# Mutating a nanobody against GrpE

The target is the protein GrpE.

Target sequence: MTEENRPQPDQPELTVTSESSVQETGENKARTPEQEGEAMPSLEQLLKKAELDAAEHYDAWLRAKAEGENIRKRAQMDVTNAHKYAIENFSTELLSVMDSLEAALAVENATVENFKSGMELTLKQLTATFAKFNIKQLSPQGEKFDPHLHQAMCMVESELPHNTVVQVMQKGYVLNDRVIRPALVSVSKGKES

Starting nanobody, numbered sequentially rather than by an antibody scheme: EVQLLESGGGEVQPGGSLRLSCAASGFTVGFSLMSWYRQAPGKQREWVSHIDVGGTTSYAESVKGRFTISRDNAKNTLYLQMSSLRAEDTAVYYCARIDAGARGMEYVWGQGTLVTVKP

Computed backbone of the complex, before any changes:
Amino acid sequence: MTEENRPQPDQPELTVTSESSVQETGENKARTPEQEGEAMPSLEQLLKKAELDAAEHYDAWLRAKAEGENIRKRAQMDVTNAHKYAIENFSTELLSVMDSLEAALAVENATVENFKSGMELTLKQLTATFAKFNIKQLSPQGEKFDPHLHQAMCMVESELPHNTVVQVMQKGYVLNDRVIRPALVSVSKGKES
Amino acid sequence: EVQLLESGGGEVQPGGSLRLSCAASGFTVGFSLMSWYRQAPGKQREWVSHIDVGGTTSYAESVKGRFTISRDNAKNTLYLQMSSLRAEDTAVYYCARIDAGARGMEYVWGQGTLVTVKP
């Protein structure tokens, strides 16, 4: 028995659009008080109805509470699974890179030129995978130093303007809008000082 | 286990030469950003030179033209050839492997080798 689904009995006084004019007299339908008084619920009947209504609302509340708990548990499991399998698509795409590396190492009597070609192809595959997953390389040689994207190891004299990246000693990487590794650079202090 | 072992330090007269070596184990020198640092008594450790994976070298202005960084990938060893040594070159010299991490630069250091240039 649900508390929340028991309709409140209301007088079925429709807002009658006057088509039916069911309430036809301006004097409203006179009702004999004795007939309605005889039909009026006793205090015992009103209490029993209130208890049934309360029980229905409590049952409906219990069902809503249980559903809310189930929704919360499902949401937590979905978050856990999202974390557990977050790298699935990326890992799947990396399998071709792994296969290419293993195939290259299995080649007997390969020349240096053959190995270089295989490494270049594999690097191209890895680069394409990074691009597909919004991983961008930072190689800022000749660009203005940006402390949000770059980390300066040293300052060097150079022909480049002050605060210009002279050498990229280690490339950086950005995933979407998050720097996962800054580019490690040397920075020009200009020709003097 | 990653280890760096410097050697070749010693006493030398001004204008003299020394070659420092840094033997590496647990990783490949030729695929790493390698560097030399030095620390004089009472001073902060300062960058001297580096060689990146591609073999591109760079030097602090104070040593440019006098010091040469190199590596031997077959021996997995980093070198610093020092010439025209001066008193101000007196320091403990450290070999380092450097990586950029999410929280900044990460270093693997050797124990250092002392170079003394006697006046």

No experiment stands behind the structures or binding outcomes described here; all are computed predictions.

Trial 1. The binder mutation His50→Leu is predicted to destabilize binding. In the parent, meaning the best design so far, His50 of CDR2 lies against GrpE's Met153, Gln167 and Met169 and hydrogen-bonds to that glutamine. The variant cannot be placed reliably on the target, so its contacts are unknown. A branched leucine may fit this spot less well than a flat, polar ring.

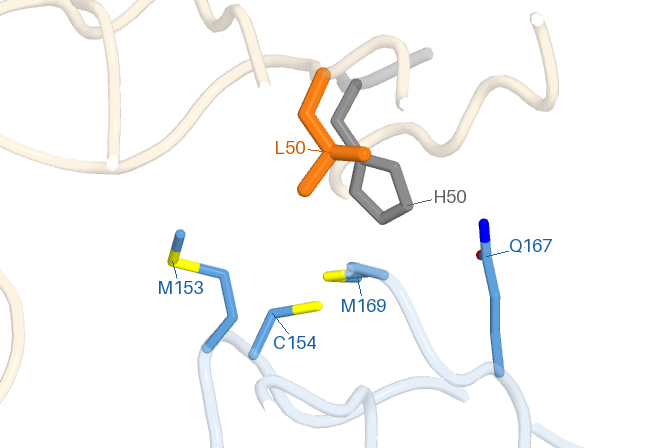
His50→Leu beside GrpE's Met153, Gln167 and Met169, with the old side chain gray, the new one orange and target residues blue. In every panel, a dashed line is a polar contact in that particular model; some don't hold up in repeat predictions, and the text doesn't count them.

Trial 2. For His50→Asn + Ala100→Asn + Gly101→Trp + Met105→Asn, the prediction in a word is worse. Besides removing the histidine ring, this alters CDR3, where the parent's Ala100 touches GrpE's Arg181 and its Met105 covers GrpE's Gln151, Met153 and Leu184. A short, polar asparagine plausibly covers that patch poorly, but no dependable complex emerges and no single mutation can be blamed.

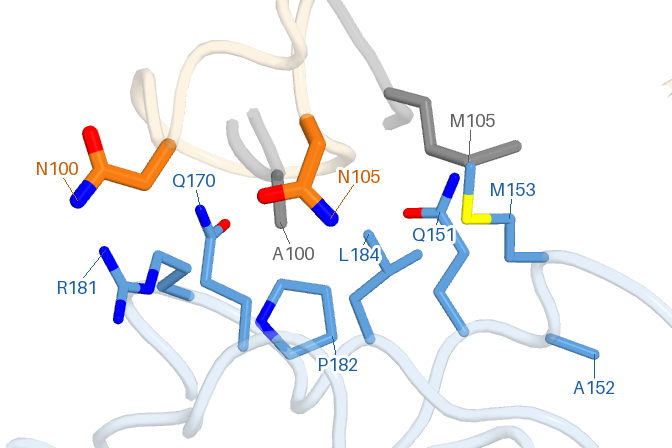
Ala100→Asn + Met105→Asn near GrpE's Gln151, Met153, Arg181 and Leu184.

Trial 3. Looking at Gly30→Ile + Ser58→Thr, the computed verdict is neutral, and the parent is kept. Binder position 30 makes no lasting contact in either form. Ser58 only grazes GrpE's Val156 and Gln167, whereas Thr58 hydrogen-bonds to that glutamine. The binder's Leu33, Trp47 and His50 each lose some packing, however, which may cancel the gain.

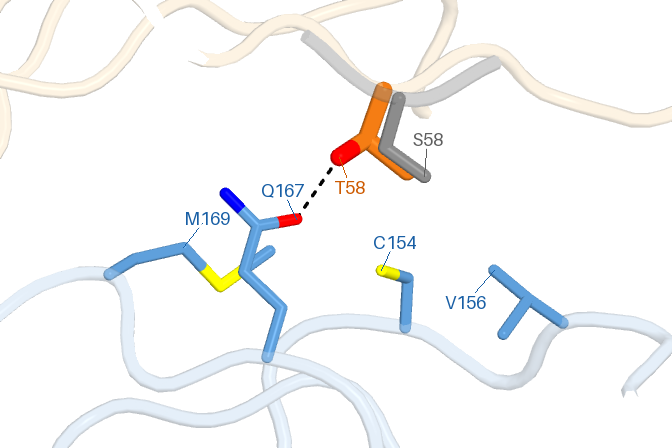
Ser58→Thr beside GrpE's Val156, Gln167 and Met169.

Trial 4. After Leu33→Met + Met105→Gln, the nanobody is expected to bind more loosely. The parent's Leu33, in CDR1, rests on GrpE's Met169 and Leu184, and its Met105 shares the latter contact. The variant's position is uncertain. Trading methionine's thioether for an amide could weaken nonpolar packing, although the change at position 33 may also contribute.

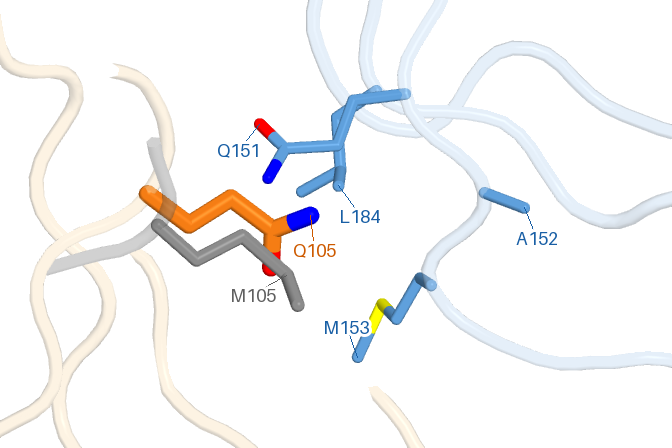
Met105→Gln beside GrpE's Gln151, Ala152, Met153 and Leu184.

Trial 5. Asp52→Tyr + Thr56→Tyr + Ser58→Val + Ile98→Leu is predicted to be strongly destabilizing for binding. The parent meets GrpE's Gln167 through a hydrogen bond from Asp52 and packing from Thr56, while its Ile98 touches GrpE's Met153. Two bulky tyrosines might crowd the glutamine, but there is no trustworthy model of the variant complex to show this.

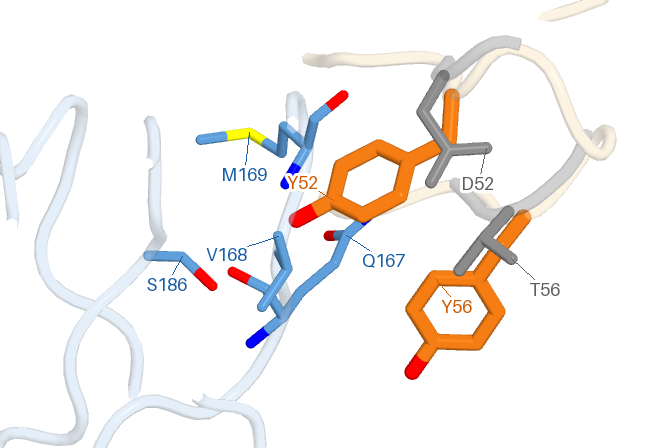
Asp52→Tyr + Thr56→Tyr, overlaid on the parent's pose, near GrpE's Gln167, Val168 and Met169.

Trial 6. Summed up briefly, Asp99→His + Ala100→Glu is modelled as much worse. Both parent residues hydrogen-bond to GrpE's Gln170, Ala100 through its backbone. Glutamate could in principle pair with GrpE's nearby Arg181, yet no clear binding mode is found. An opposite charge in the neighbourhood does not guarantee a useful salt bridge.

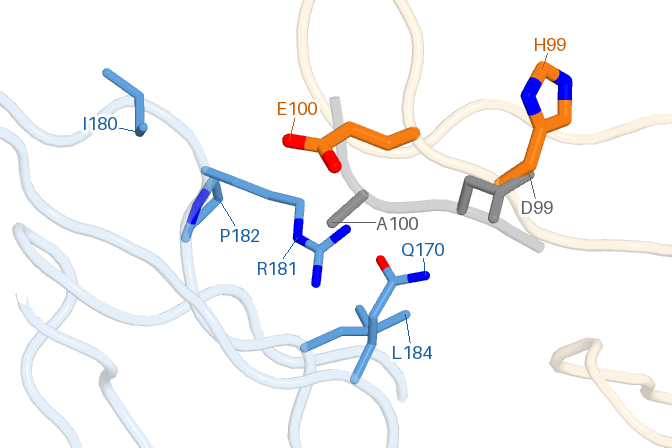
Asp99→His + Ala100→Glu, overlaid on the parent's pose, near GrpE's Gln170 and Arg181.

Trial 7. For Thr56→Tyr + Ser58→Ile + Ile98→Trp + Met105→Phe, the predicted binding verdict is unfavorable. The parent's Ile98 and Met105 converge on GrpE's Met153. Aromatic replacements keep the hydrophobic character, but two rigid rings may be too much for that space. With CDR2 also altered and the variant's placement unresolved, this remains an inference.

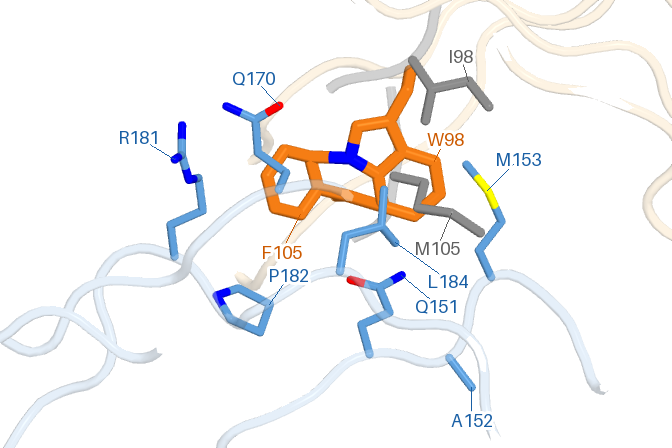
Ile98→Trp + Met105→Phe near GrpE's Gln151, Met153 and Leu184.

Trial 8. After Leu33→Gln + His50→Phe + Asp52→Thr + Ser58→Asp, binding is expected to be far looser. The binder's His50 and Asp52, both hydrogen-bond partners of GrpE's Gln167, are replaced together, and a negative charge arrives nearby at position 58. No convincing complex results, and the individual effects cannot be separated.

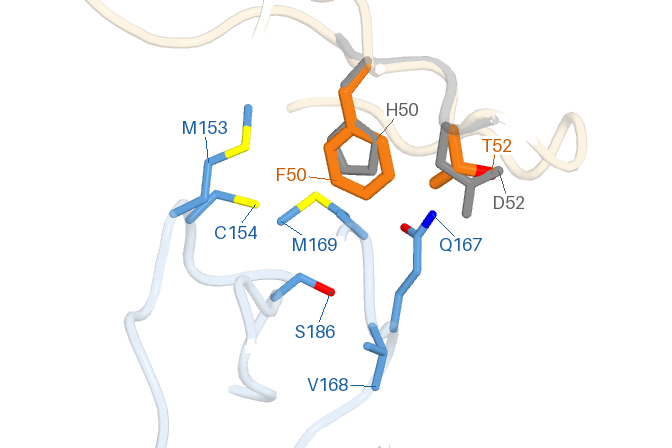
His50→Phe + Asp52→Thr, overlaid on the parent's pose, near GrpE's Met153, Gln167 and Met169.

Trial 9. Asp99→Gln + Ala100→Glu is computed to destabilize binding severely. Glutamine could still hydrogen-bond to GrpE's Gln170, as Asp99 does, but the variant has no well-defined placement. Ala100→Glu is shared with trial 6, suggesting that a long, charged side chain fits poorly where alanine approaches the target. Both trials also remove Asp99, so neither isolates the cause.

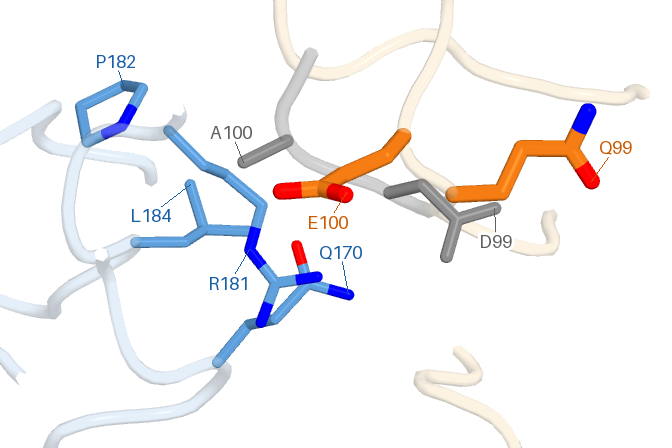
Asp99→Gln + Ala100→Glu, overlaid on the parent's pose, near GrpE's Gln170, Arg181 and Pro182.

Trial 10. In a word, the prediction for Leu33→Gln is better, and this variant becomes the parent. Leucine offered only packing, against GrpE's Met169 and Leu184. Glutamine lies along GrpE's Met169 and Gln170 and hydrogen-bonds to the methionine's backbone, so its amide appears to suit an accessible stretch of strand. Elsewhere, the binder's Ile98 reaches GrpE's Leu184, and its Gly101 backbone bonds to GrpE's Gln151. His50 loses its contacts with GrpE's Gln167, suggesting that their hydrogen bond is dispensable. The same mutation was present in trial 8, where its companions apparently masked its value.

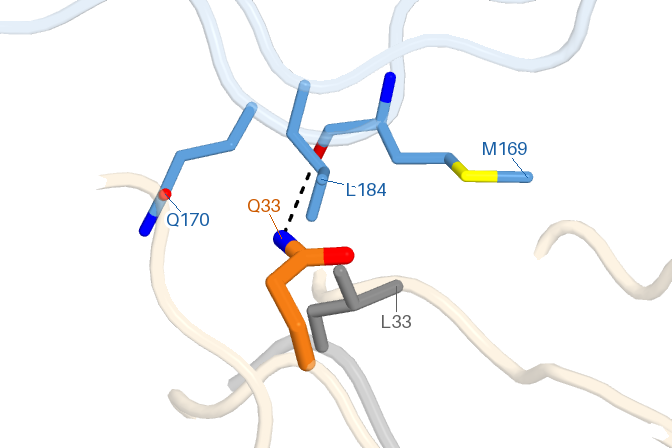
Leu33→Gln beside GrpE's Met169, Gln170 and Leu184.

Trial 11. Looking at Asp52→Asn + Ser58→Phe + Asp99→Thr + Met105→Tyr, the computed verdict is favorable, and all four pass into the parent. The nanobody shifts on the target. Phe58 lies against GrpE's Gln167 and Met169, which serine scarcely reached. Tyr105 leaves GrpE's Met153 but spans its Gln151, Gln170, Arg181, Pro182 and Leu184, with hydrogen bonds to both glutamines and the proline backbone. Binder positions 52 and 99 give up their hydrogen bonds, and Gln33 moves its bond to GrpE's Gln170. In the framework, Tyr37 bonds to the backbone of GrpE's Met153, Trp47 gains GrpE's Met169, and Glu61 no longer sits near the like-charged Glu157 of GrpE. Broader aromatic packing may outweigh the losses, but the credit belongs to the set.

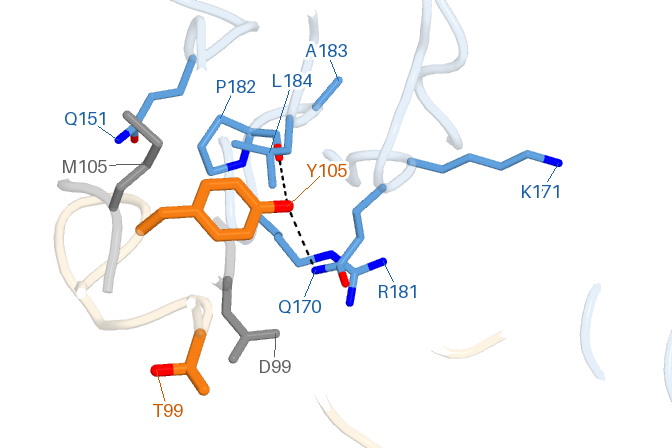
Asp99→Thr + Met105→Tyr near GrpE's Gln151, Gln170, Arg181, Pro182 and Leu184.

Trial 12. After Thr28→Leu + Val53→Thr + Phe58→Ser + Tyr105→Met, the nanobody is predicted to bind much more loosely. Binder positions 28 and 53 have no persistent target contacts in the parent, so suspicion falls on the two lost rings. Serine is probably too small to cover GrpE's Gln167 and Met169 as Phe58 does, although the variant yields no reliable structure for comparison.

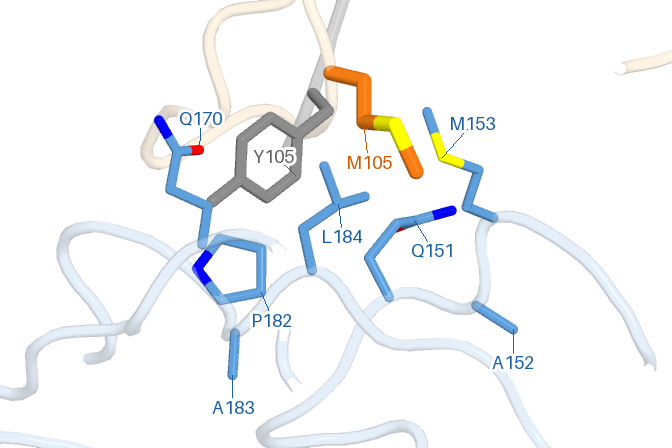
Tyr105→Met near GrpE's Gln151, Met153, Gln170 and Pro182.

Trial 13. Tyr105→Glu is modelled as destabilizing for binding. Glutamate touches and hydrogen-bonds to GrpE's Gln151 but abandons its Gln170, Arg181, Pro182 and Leu184, forming no salt bridge to the arginine. The binder's Gln33 also loses its hydrogen bond, and new contacts from Asn52, Ile98 and Ala100 do not compensate. This single mutation suggests that position 105 needs to cover nonpolar surface, a task ill suited to a carboxylate.

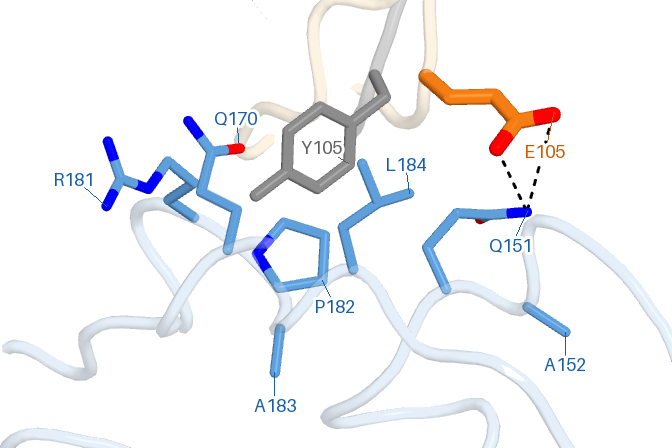
Tyr105→Glu near GrpE's Gln151, Arg181, Pro182 and Leu184.

Trial 14. Put briefly, Phe58→Gly + Gly104→Ala + Tyr105→Glu + Tyr107→Val is predicted to be far worse. The parent's Gly104 and Tyr107 only skim the target, whereas glycine at 58 removes the ring resting on GrpE's Gln167 and Met169. That loss could explain why the result falls below Tyr105→Glu alone, though the new contacts cannot be established.

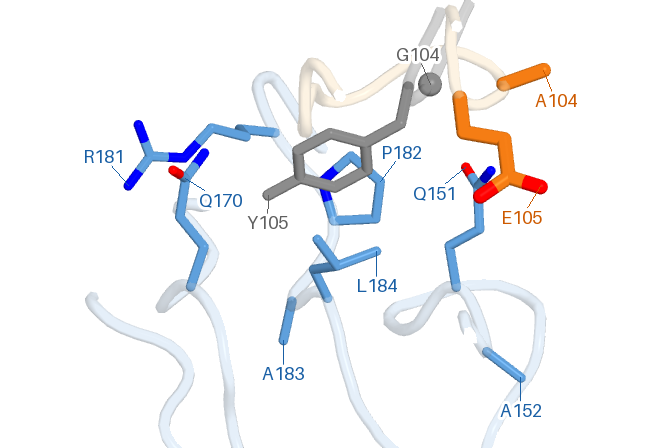
Gly104→Ala + Tyr105→Glu, overlaid on the parent's pose, near GrpE's Gln151, Pro182 and Leu184.

Trial 15. For Gln33→Thr + Phe58→Ile, the computed verdict is strongly unfavorable. Both replacements are shorter and branch close to the backbone. Threonine may fall short of GrpE's Gln170, and isoleucine lacks the broad face that phenylalanine presents to GrpE's Gln167 and Met169. The bound arrangement is uncertain, and either or both could be responsible.

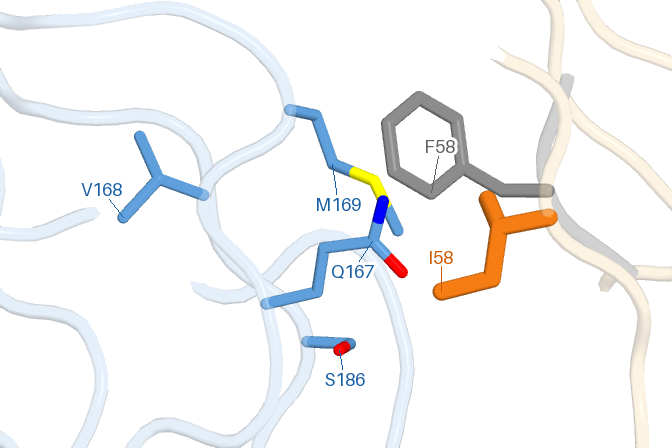
Phe58→Ile beside GrpE's Gln167, Val168 and Met169.

Trial 16. After Tyr105→Met + Tyr107→Phe, the nanobody is expected to bind more tightly, and both mutations are kept. Met105 gives up tyrosine's hydrogen bonds and settles against GrpE's Gln151, Ala152, Met153 and Leu184. The binder's Gln33 and Ile98 also gain contact with that leucine, and Asn52 bonds to the backbone of GrpE's Met169. Meanwhile, Gln33 loses its hydrogen bond and Ala100 leaves GrpE's Arg181. Better nonpolar packing is a plausible explanation, but Phe107, though without lasting target contact, may contribute indirectly. Methionine at 105 is therefore unlikely to explain trial 12 by itself.

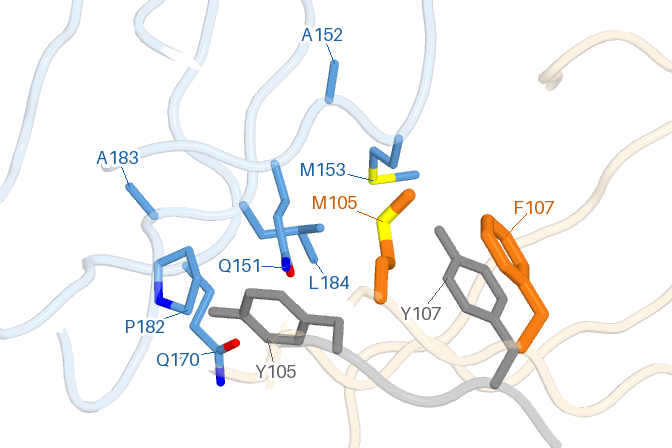
Tyr105→Met + Tyr107→Phe near GrpE's Gln151, Ala152, Met153 and Leu184.

The best design is that of trial 16, predicted to bind far better than the starting nanobody. It carries Leu33→Gln + Asp52→Asn + Ser58→Phe + Asp99→Thr + Tyr107→Phe, with position 105 returned to methionine.

Final sequence: EVQLLESGGGEVQPGGSLRLSCAASGFTVGFSQMSWYRQAPGKQREWVSHINVGGTTFYAESVKGRFTISRDNAKNTLYLQMSSLRAEDTAVYYCARITAGARGMEFVWGQGTLVTVKP

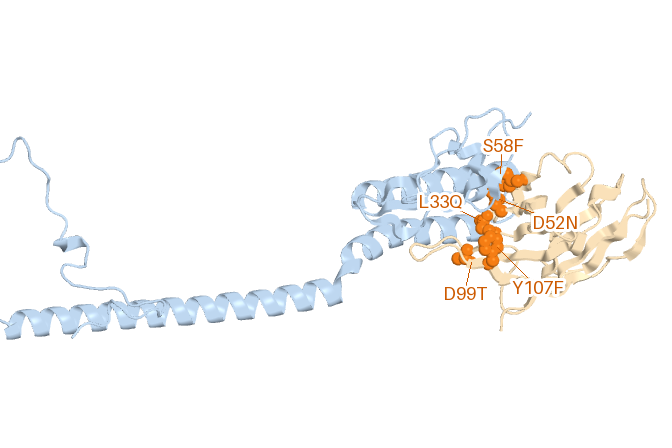
The final complex, with GrpE pale blue, the nanobody pale orange and side chains that differ from the start shown as orange spheres.

The predictions favor a binder that covers GrpE's hydrophobic Met153, Met169 and Leu184. The binder's Trp47, His50, Phe58, Ile98 and Met105 supply most of that cover. Histidine is preferred at 50, an aromatic ring appears useful at 58, and 105 suits methionine or tyrosine, which both pack broadly. Glutamine at 33 is the only improvement demonstrated alone, and it ends up against GrpE's Gln170 and Leu184. Hydrogen bonds involving backbone complete the interface: Tyr37 and Asn52 reach the main chain of GrpE's Met153 and Met169, respectively, and the backbone of Gly101 meets GrpE's Gln151.

The predictions disfavor leucine at binder position 50 and glutamate at 105. More tentatively, because these changes come only in combinations, they argue against shrinking Gln33 or Phe58, replacing the small Ala100 with glutamate, putting an amide at 105, or introducing bulky rings together at 52 and 56 or at 98 and 105.